# An antibody Fv against a Lysobacter pro-phage family protein

The target was an ATP-binding sugar transporter from pro-phage family protein, from Lysobacter, and the sequence used may be just one domain of it.

Target sequence: MTSPFENMDDVLFETLGVVARIERDGGHTVRSLIMVRDGVERLGEFQQVIGRARHVVARNSEWVFRRGDEVTLDGRTQSVETLVRDDGLINEAILHG

Starting antibody, heavy and light variable domains: VH: QVQLLESGAVLARPGTSVKISCKASGFNVRLKPIHWVKQRPGQGLEWIGGNQVLLGLTMYDPKFQGRVTITADTSTSTVFMELSSLRSEDTAVYYCARLEKKTPQYWGQGTLVTVSS VL: DIQMTQSPSSLSASVGDRVTITCKASQDSNGPVSWYQQKPEKAPKSLIYYFDRLEDGVPSRFSGSGSGTDYTLTISSLQPEDFATYYCLQLLQLPGTFGGGTKVEIK

The site had two parts. A helical stretch offered the hydrophobic M8, V11 and L12 beside the polar N7, E14 and T15. Beyond G17, strands presented V18, V19, R31 and L33, with the loop residues E62 and D74 nearby. In the starting design, heavy CDR-H1 and CDR-H2 lay against the helix, CDR-H3 reached E14, G17 and L33, and the light chain covered the strands.

All structures and binding changes here were computed, and none was checked by experiment. We will number each chain sequentially, without an antibody numbering scheme, and call antibody residues heavy or light; the others are the target's. Each variant was compared with the reference, meaning the best design up to that point.

1. Introducing heavy L54N lowered the predicted affinity for the target. The leucine, in CDR-H2, had rested against M8 and V11 on the helix, and with asparagine the antibody could not be placed reliably. Methionine and valine side chains offer an amide nothing to hydrogen-bond with, so the likely cost was trading a hydrophobic fit for a poorly satisfied polar group.

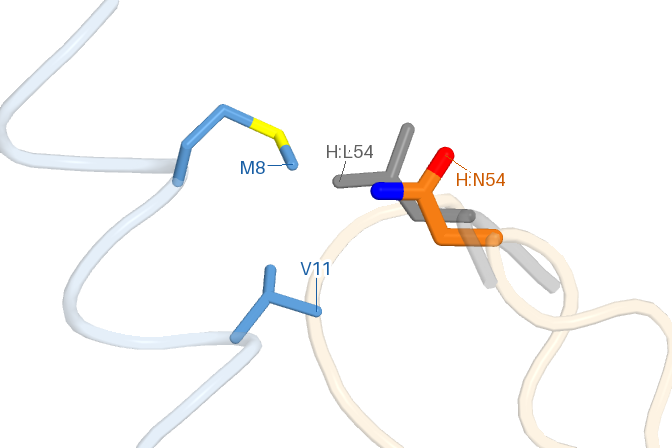
Heavy L54N beside target M8 and V11, with the old side chain in gray, the new one in orange and target residues in blue. Throughout, dashed lines are the polar contacts of just the one model drawn; a bond that most other predictions lack is treated as absent in the text.

2. On this prediction, heavy Q52M would make binding weaker. This CDR-H2 glutamine had lain against V11 and T15, whereas the methionine variant gave no trustworthy complex. One might expect a greasier residue to suit V11, but the amide may have mattered for the loop's shape or its partly polar surroundings.

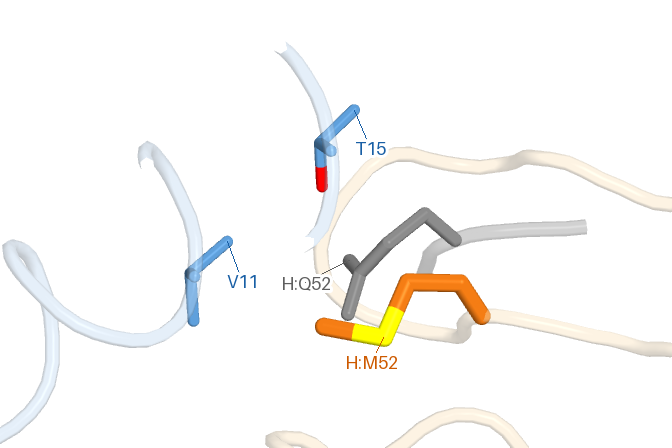
Heavy Q52M with target V11 and T15.

3. Given heavy Q52R, predicted binding dropped. Again the contacts with V11 and T15 gave way to an uncertain placement. Arginine is long and charged, and neither of those neighbors could balance its charge. Taken with methionine, this suggested a position that preferred a neutral polar side chain of about glutamine's size.

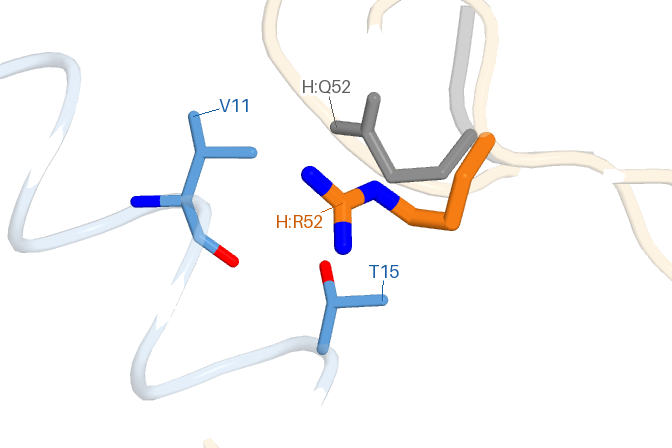
Heavy Q52R, overlaid on the earlier design's pose, with target V11 and T15.

4. In the heavy Q105H variant, predicted recognition of the target was about equal to that of the reference. Neither glutamine nor histidine kept a lasting contact from this spot at the end of CDR-H3, so the exchange presumably had little to act on. The glutamine stayed.

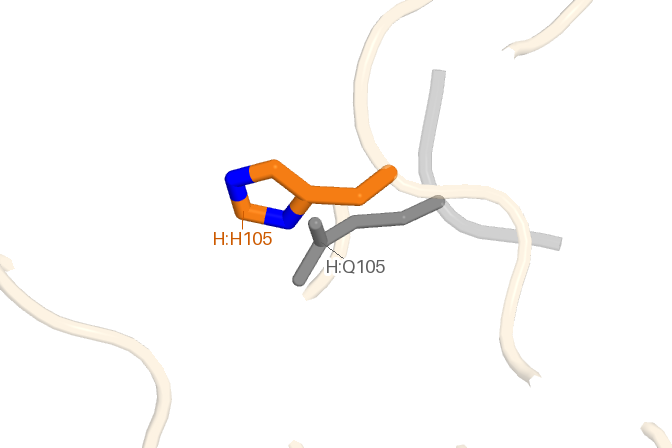
Heavy Q105H, with no target residue near enough to be drawn.

5. Heavy P33N left the antibody a much stronger binder in the prediction. The proline, in CDR-H1, had made no consistent contact, while the asparagine formed a hydrogen bond to T15. Notice that an amide here had a polar partner within reach. That bond was the likeliest source of the gain, although removing proline could also have relaxed the backbone. This variant became the reference.

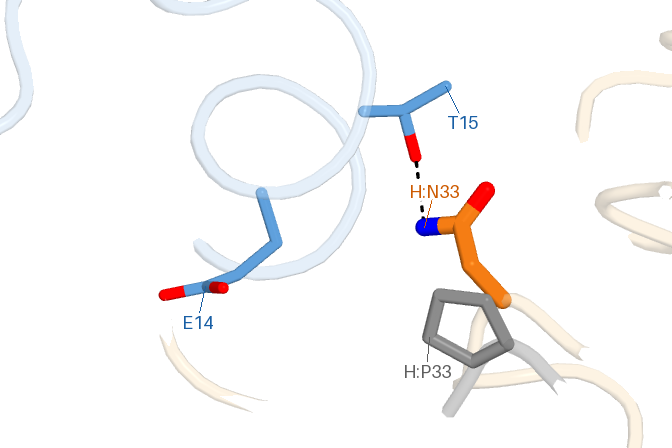
Heavy P33N with target E14 and T15.

6. Introducing heavy L55S sharply lowered the predicted affinity. This CDR-H2 leucine had spanned V11, L12 and T15, and with serine no dependable arrangement of the complex emerged. A small hydroxyl-bearing side chain cannot cover that much nonpolar surface. As at heavy L54, the helix appeared to need hydrophobic bulk against it.

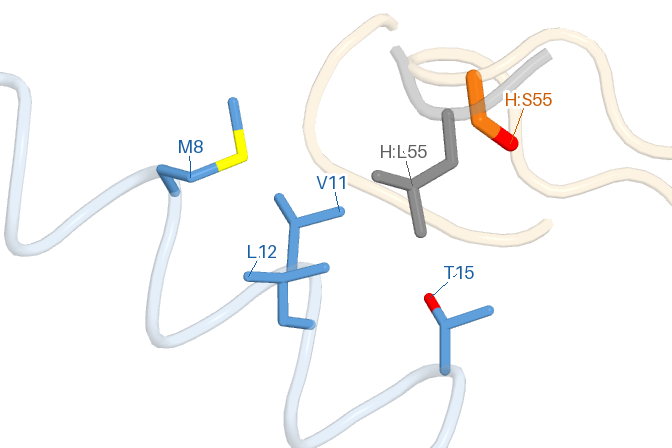
Heavy L55S, overlaid on the earlier design's pose, with target M8, V11, L12 and T15.

7. On this prediction, heavy E100G would make binding stronger. Glutamate and glycine alike only grazed E14 from this CDR-H3 position, so we have to look next door. Heavy K101 now leaned on E14 and hydrogen-bonded to the backbone of T15 and G17. In exchange, heavy K102 gave up its bond to the G17 backbone, and light D52 lost its salt bridge with R31. Glycine may have freed the loop to settle, while also removing a negative charge near the acidic E14. The mutation joined heavy P33N in the reference.

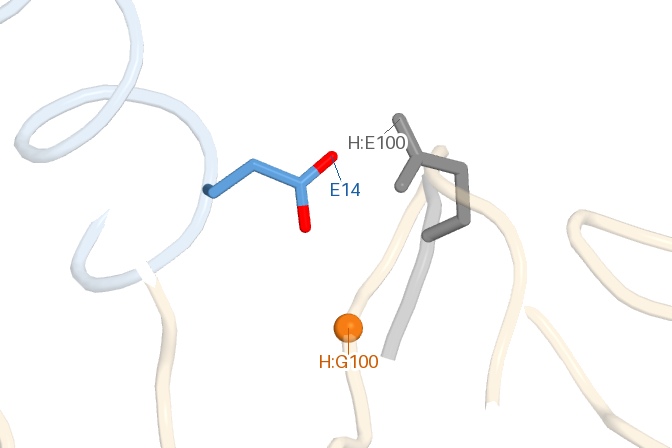
Heavy E100G with target E14.

8. Given light P32V, predicted binding dropped steeply. Valine sat against V19 just as the CDR-L1 proline had, but the antibody moved on the target. Heavy K101 lost its hold on E14 and its bond to the T15 backbone. A new salt bridge from heavy K32 to E14, and bonds from heavy K102 to the T15 and G17 backbone, apparently did not compensate. The proline may have been setting the loop's shape as well as touching V19.

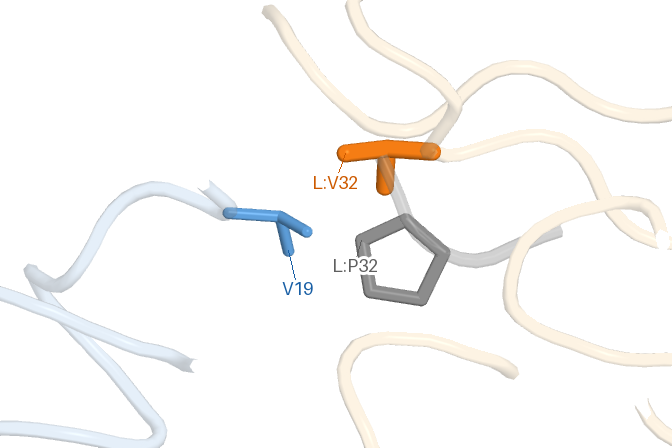
Light P32V with target V19.

9. In the heavy N33P variant, predicted recognition was poorer than in the reference. Restoring proline removed the hydrogen bond to T15 and put no stable contact in its place. This reversal told us that the asparagine still contributed with glycine at heavy position 100, and it was kept.

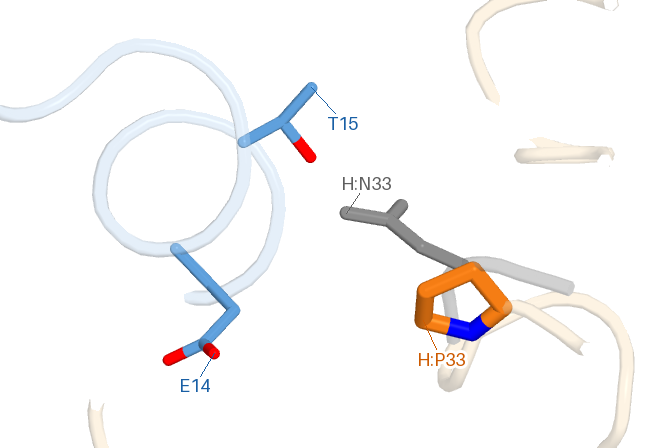
Heavy N33P with target E14 and T15.

10. Light N30S left the antibody about as good a binder, by prediction. This CDR-L1 asparagine had hydrogen-bonded to D74 in the starting design, but in the current reference it merely brushed V19. Serine brushed V19 and D74. With so little contact either way, there was probably little to gain or lose, and the reference stood.

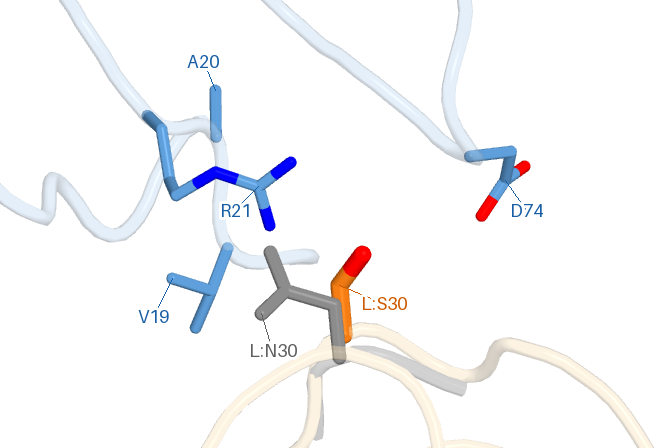
Light N30S with target V19, A20, R21 and D74.

11. Introducing heavy T103S kept the predicted affinity roughly where it was. The CDR-H3 threonine had pressed against E14, and serine hydrogen-bonded to it instead. One modest interaction seems to have replaced another, a reminder that a new hydrogen bond need not bring a net gain. The threonine was retained.

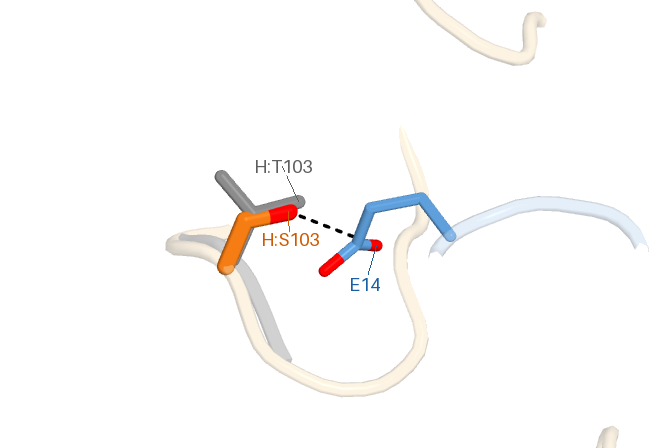
Heavy T103S with target E14.

12. On this prediction, light N30I would make binding little different. Isoleucine turned the asparagine's glancing touch on V19 into real packing. That is a sensible hydrophobic pairing, and the contacts did not explain why it brought no clear benefit. The mutation was not carried forward.

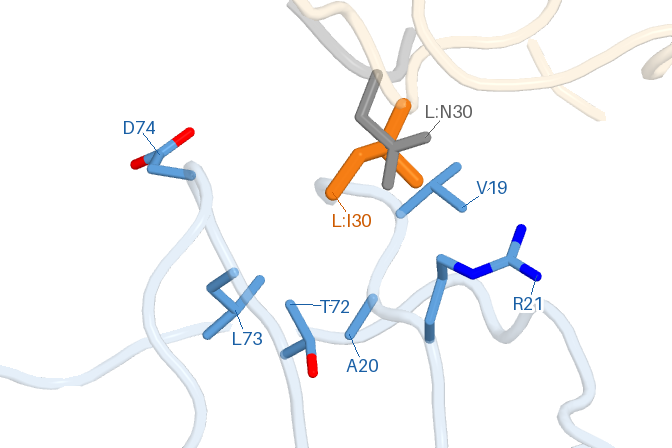
Light N30I with target V19, A20, R21, T72, L73 and D74.

13. Given heavy K102G, predicted binding fell a long way. In the reference, this CDR-H3 lysine made a backbone hydrogen bond to E14, lay along L33 and formed a salt bridge with E62. With glycine, the model found no convincing way to seat the antibody. Lysine suits such a spot because its carbon chain can cover a leucine while its charged tip reaches a carboxylate, and glycine can do neither.

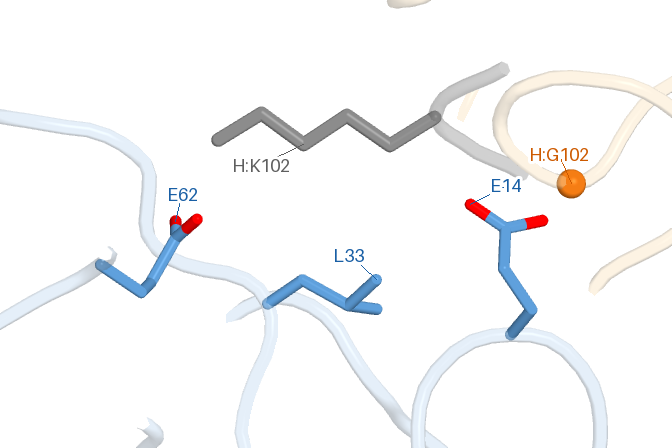
Heavy K102G, overlaid on the earlier design's pose, with target E14, L33 and E62.

14. In the light P32Y variant, predicted recognition was far poorer than in the reference. The proline's fit against V19 gave way to a complex that could not be modelled with confidence. Tyrosine may have been too large, but the much smaller valine had also fared badly. The simplest reading of both was that proline's compact, rigid ring mattered here.

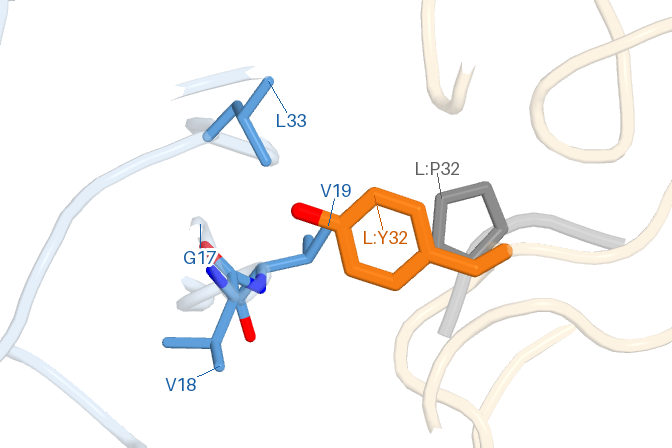
Light P32Y, overlaid on the earlier design's pose, with target G17, V18, V19 and L33.

15. Light N30T left the antibody, as modelled, a more or less equal binder. Threonine made no persistent contact, where asparagine had skimmed V19. Serine, isoleucine and threonine had thus all made little difference, suggesting a tolerant position at the rim of the interface. The asparagine remained.

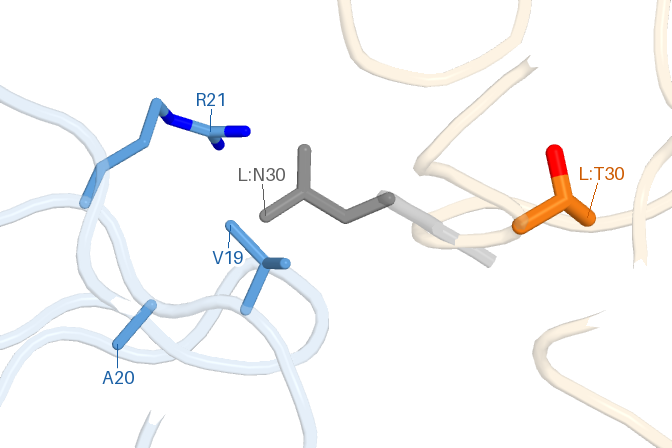
Light N30T with target V19, A20 and R21.

16. Introducing heavy K102P greatly lowered the predicted affinity. Proline made only faint contact with E14, L33 and R59, without the lysine's backbone bond to E14 or its salt bridge with E62. Heavy K101 also lost its grip on E14 and the T15 backbone, although heavy K32 gained a salt bridge with E14. Since flexible glycine and rigid proline both did badly, the missing lysine side chain was the likely common cause, perhaps worsened here by a distorted loop.

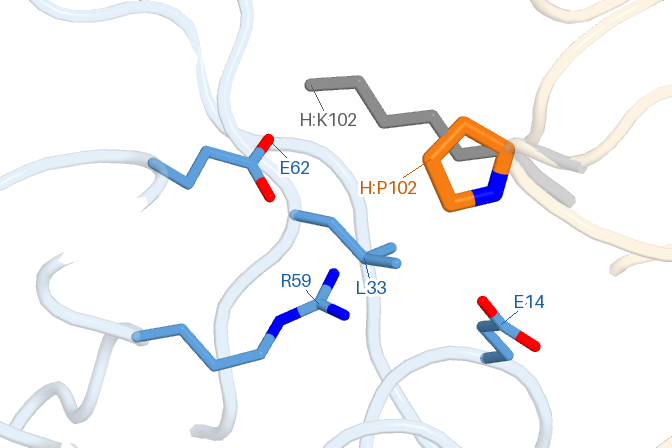
Heavy K102P with target E14, L33, R59 and E62.

The best design overall was therefore heavy P33N + heavy E100G. It was predicted to bind far better than the starting antibody, though its modelled interface carried only moderate confidence.

Final sequences: VH: QVQLLESGAVLARPGTSVKISCKASGFNVRLKNIHWVKQRPGQGLEWIGGNQVLLGLTMYDPKFQGRVTITADTSTSTVFMELSSLRSEDTAVYYCARLGKKTPQYWGQGTLVTVSS VL: DIQMTQSPSSLSASVGDRVTITCKASQDSNGPVSWYQQKPEKAPKSLIYYFDRLEDGVPSRFSGSGSGTDYTLTISSLQPEDFATYYCLQLLQLPGTFGGGTKVEIK

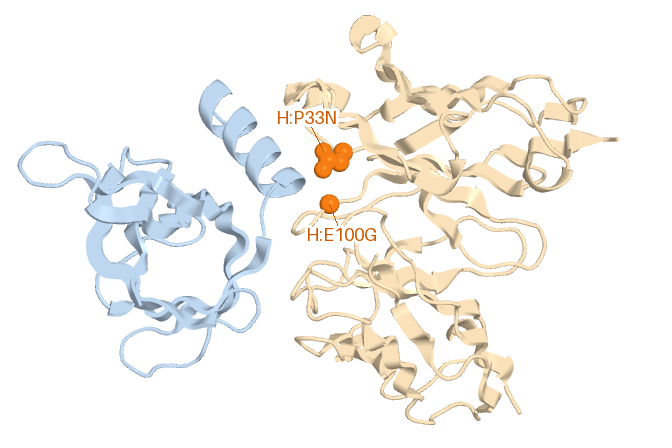
The whole final complex, with the target in pale blue, the antibody in pale orange and the side chains that differ from the start as orange spheres.

So what did this target want from a binder? On the helix, the predictions favored hydrophobic side chains at heavy L54 and L55 to cover M8, V11 and L12, glutamine at heavy 52 beside V11, and asparagine at heavy 33 to hydrogen-bond with T15. In CDR-H3 they favored glycine over glutamate at heavy 100, with heavy K101 engaging E14 and the backbone of T15 and G17, and a long, positive lysine at heavy 102 reaching across L33 to E62. On the strands they favored proline at light 32 against V19. Heavy L31 and K101 and light Y50, F51, G66 and L92 all made contacts but were never varied, so their preferences remained open.

Light 30 and heavy 103 and 105 tolerated the mutations tried, with no clear predicted gain. The predictions argued against small polar replacements for the CDR-H2 leucines, methionine or arginine at heavy 52, proline at heavy 33, removing the lysine at heavy 102, and replacing light P32, even with a residue that still touched V19.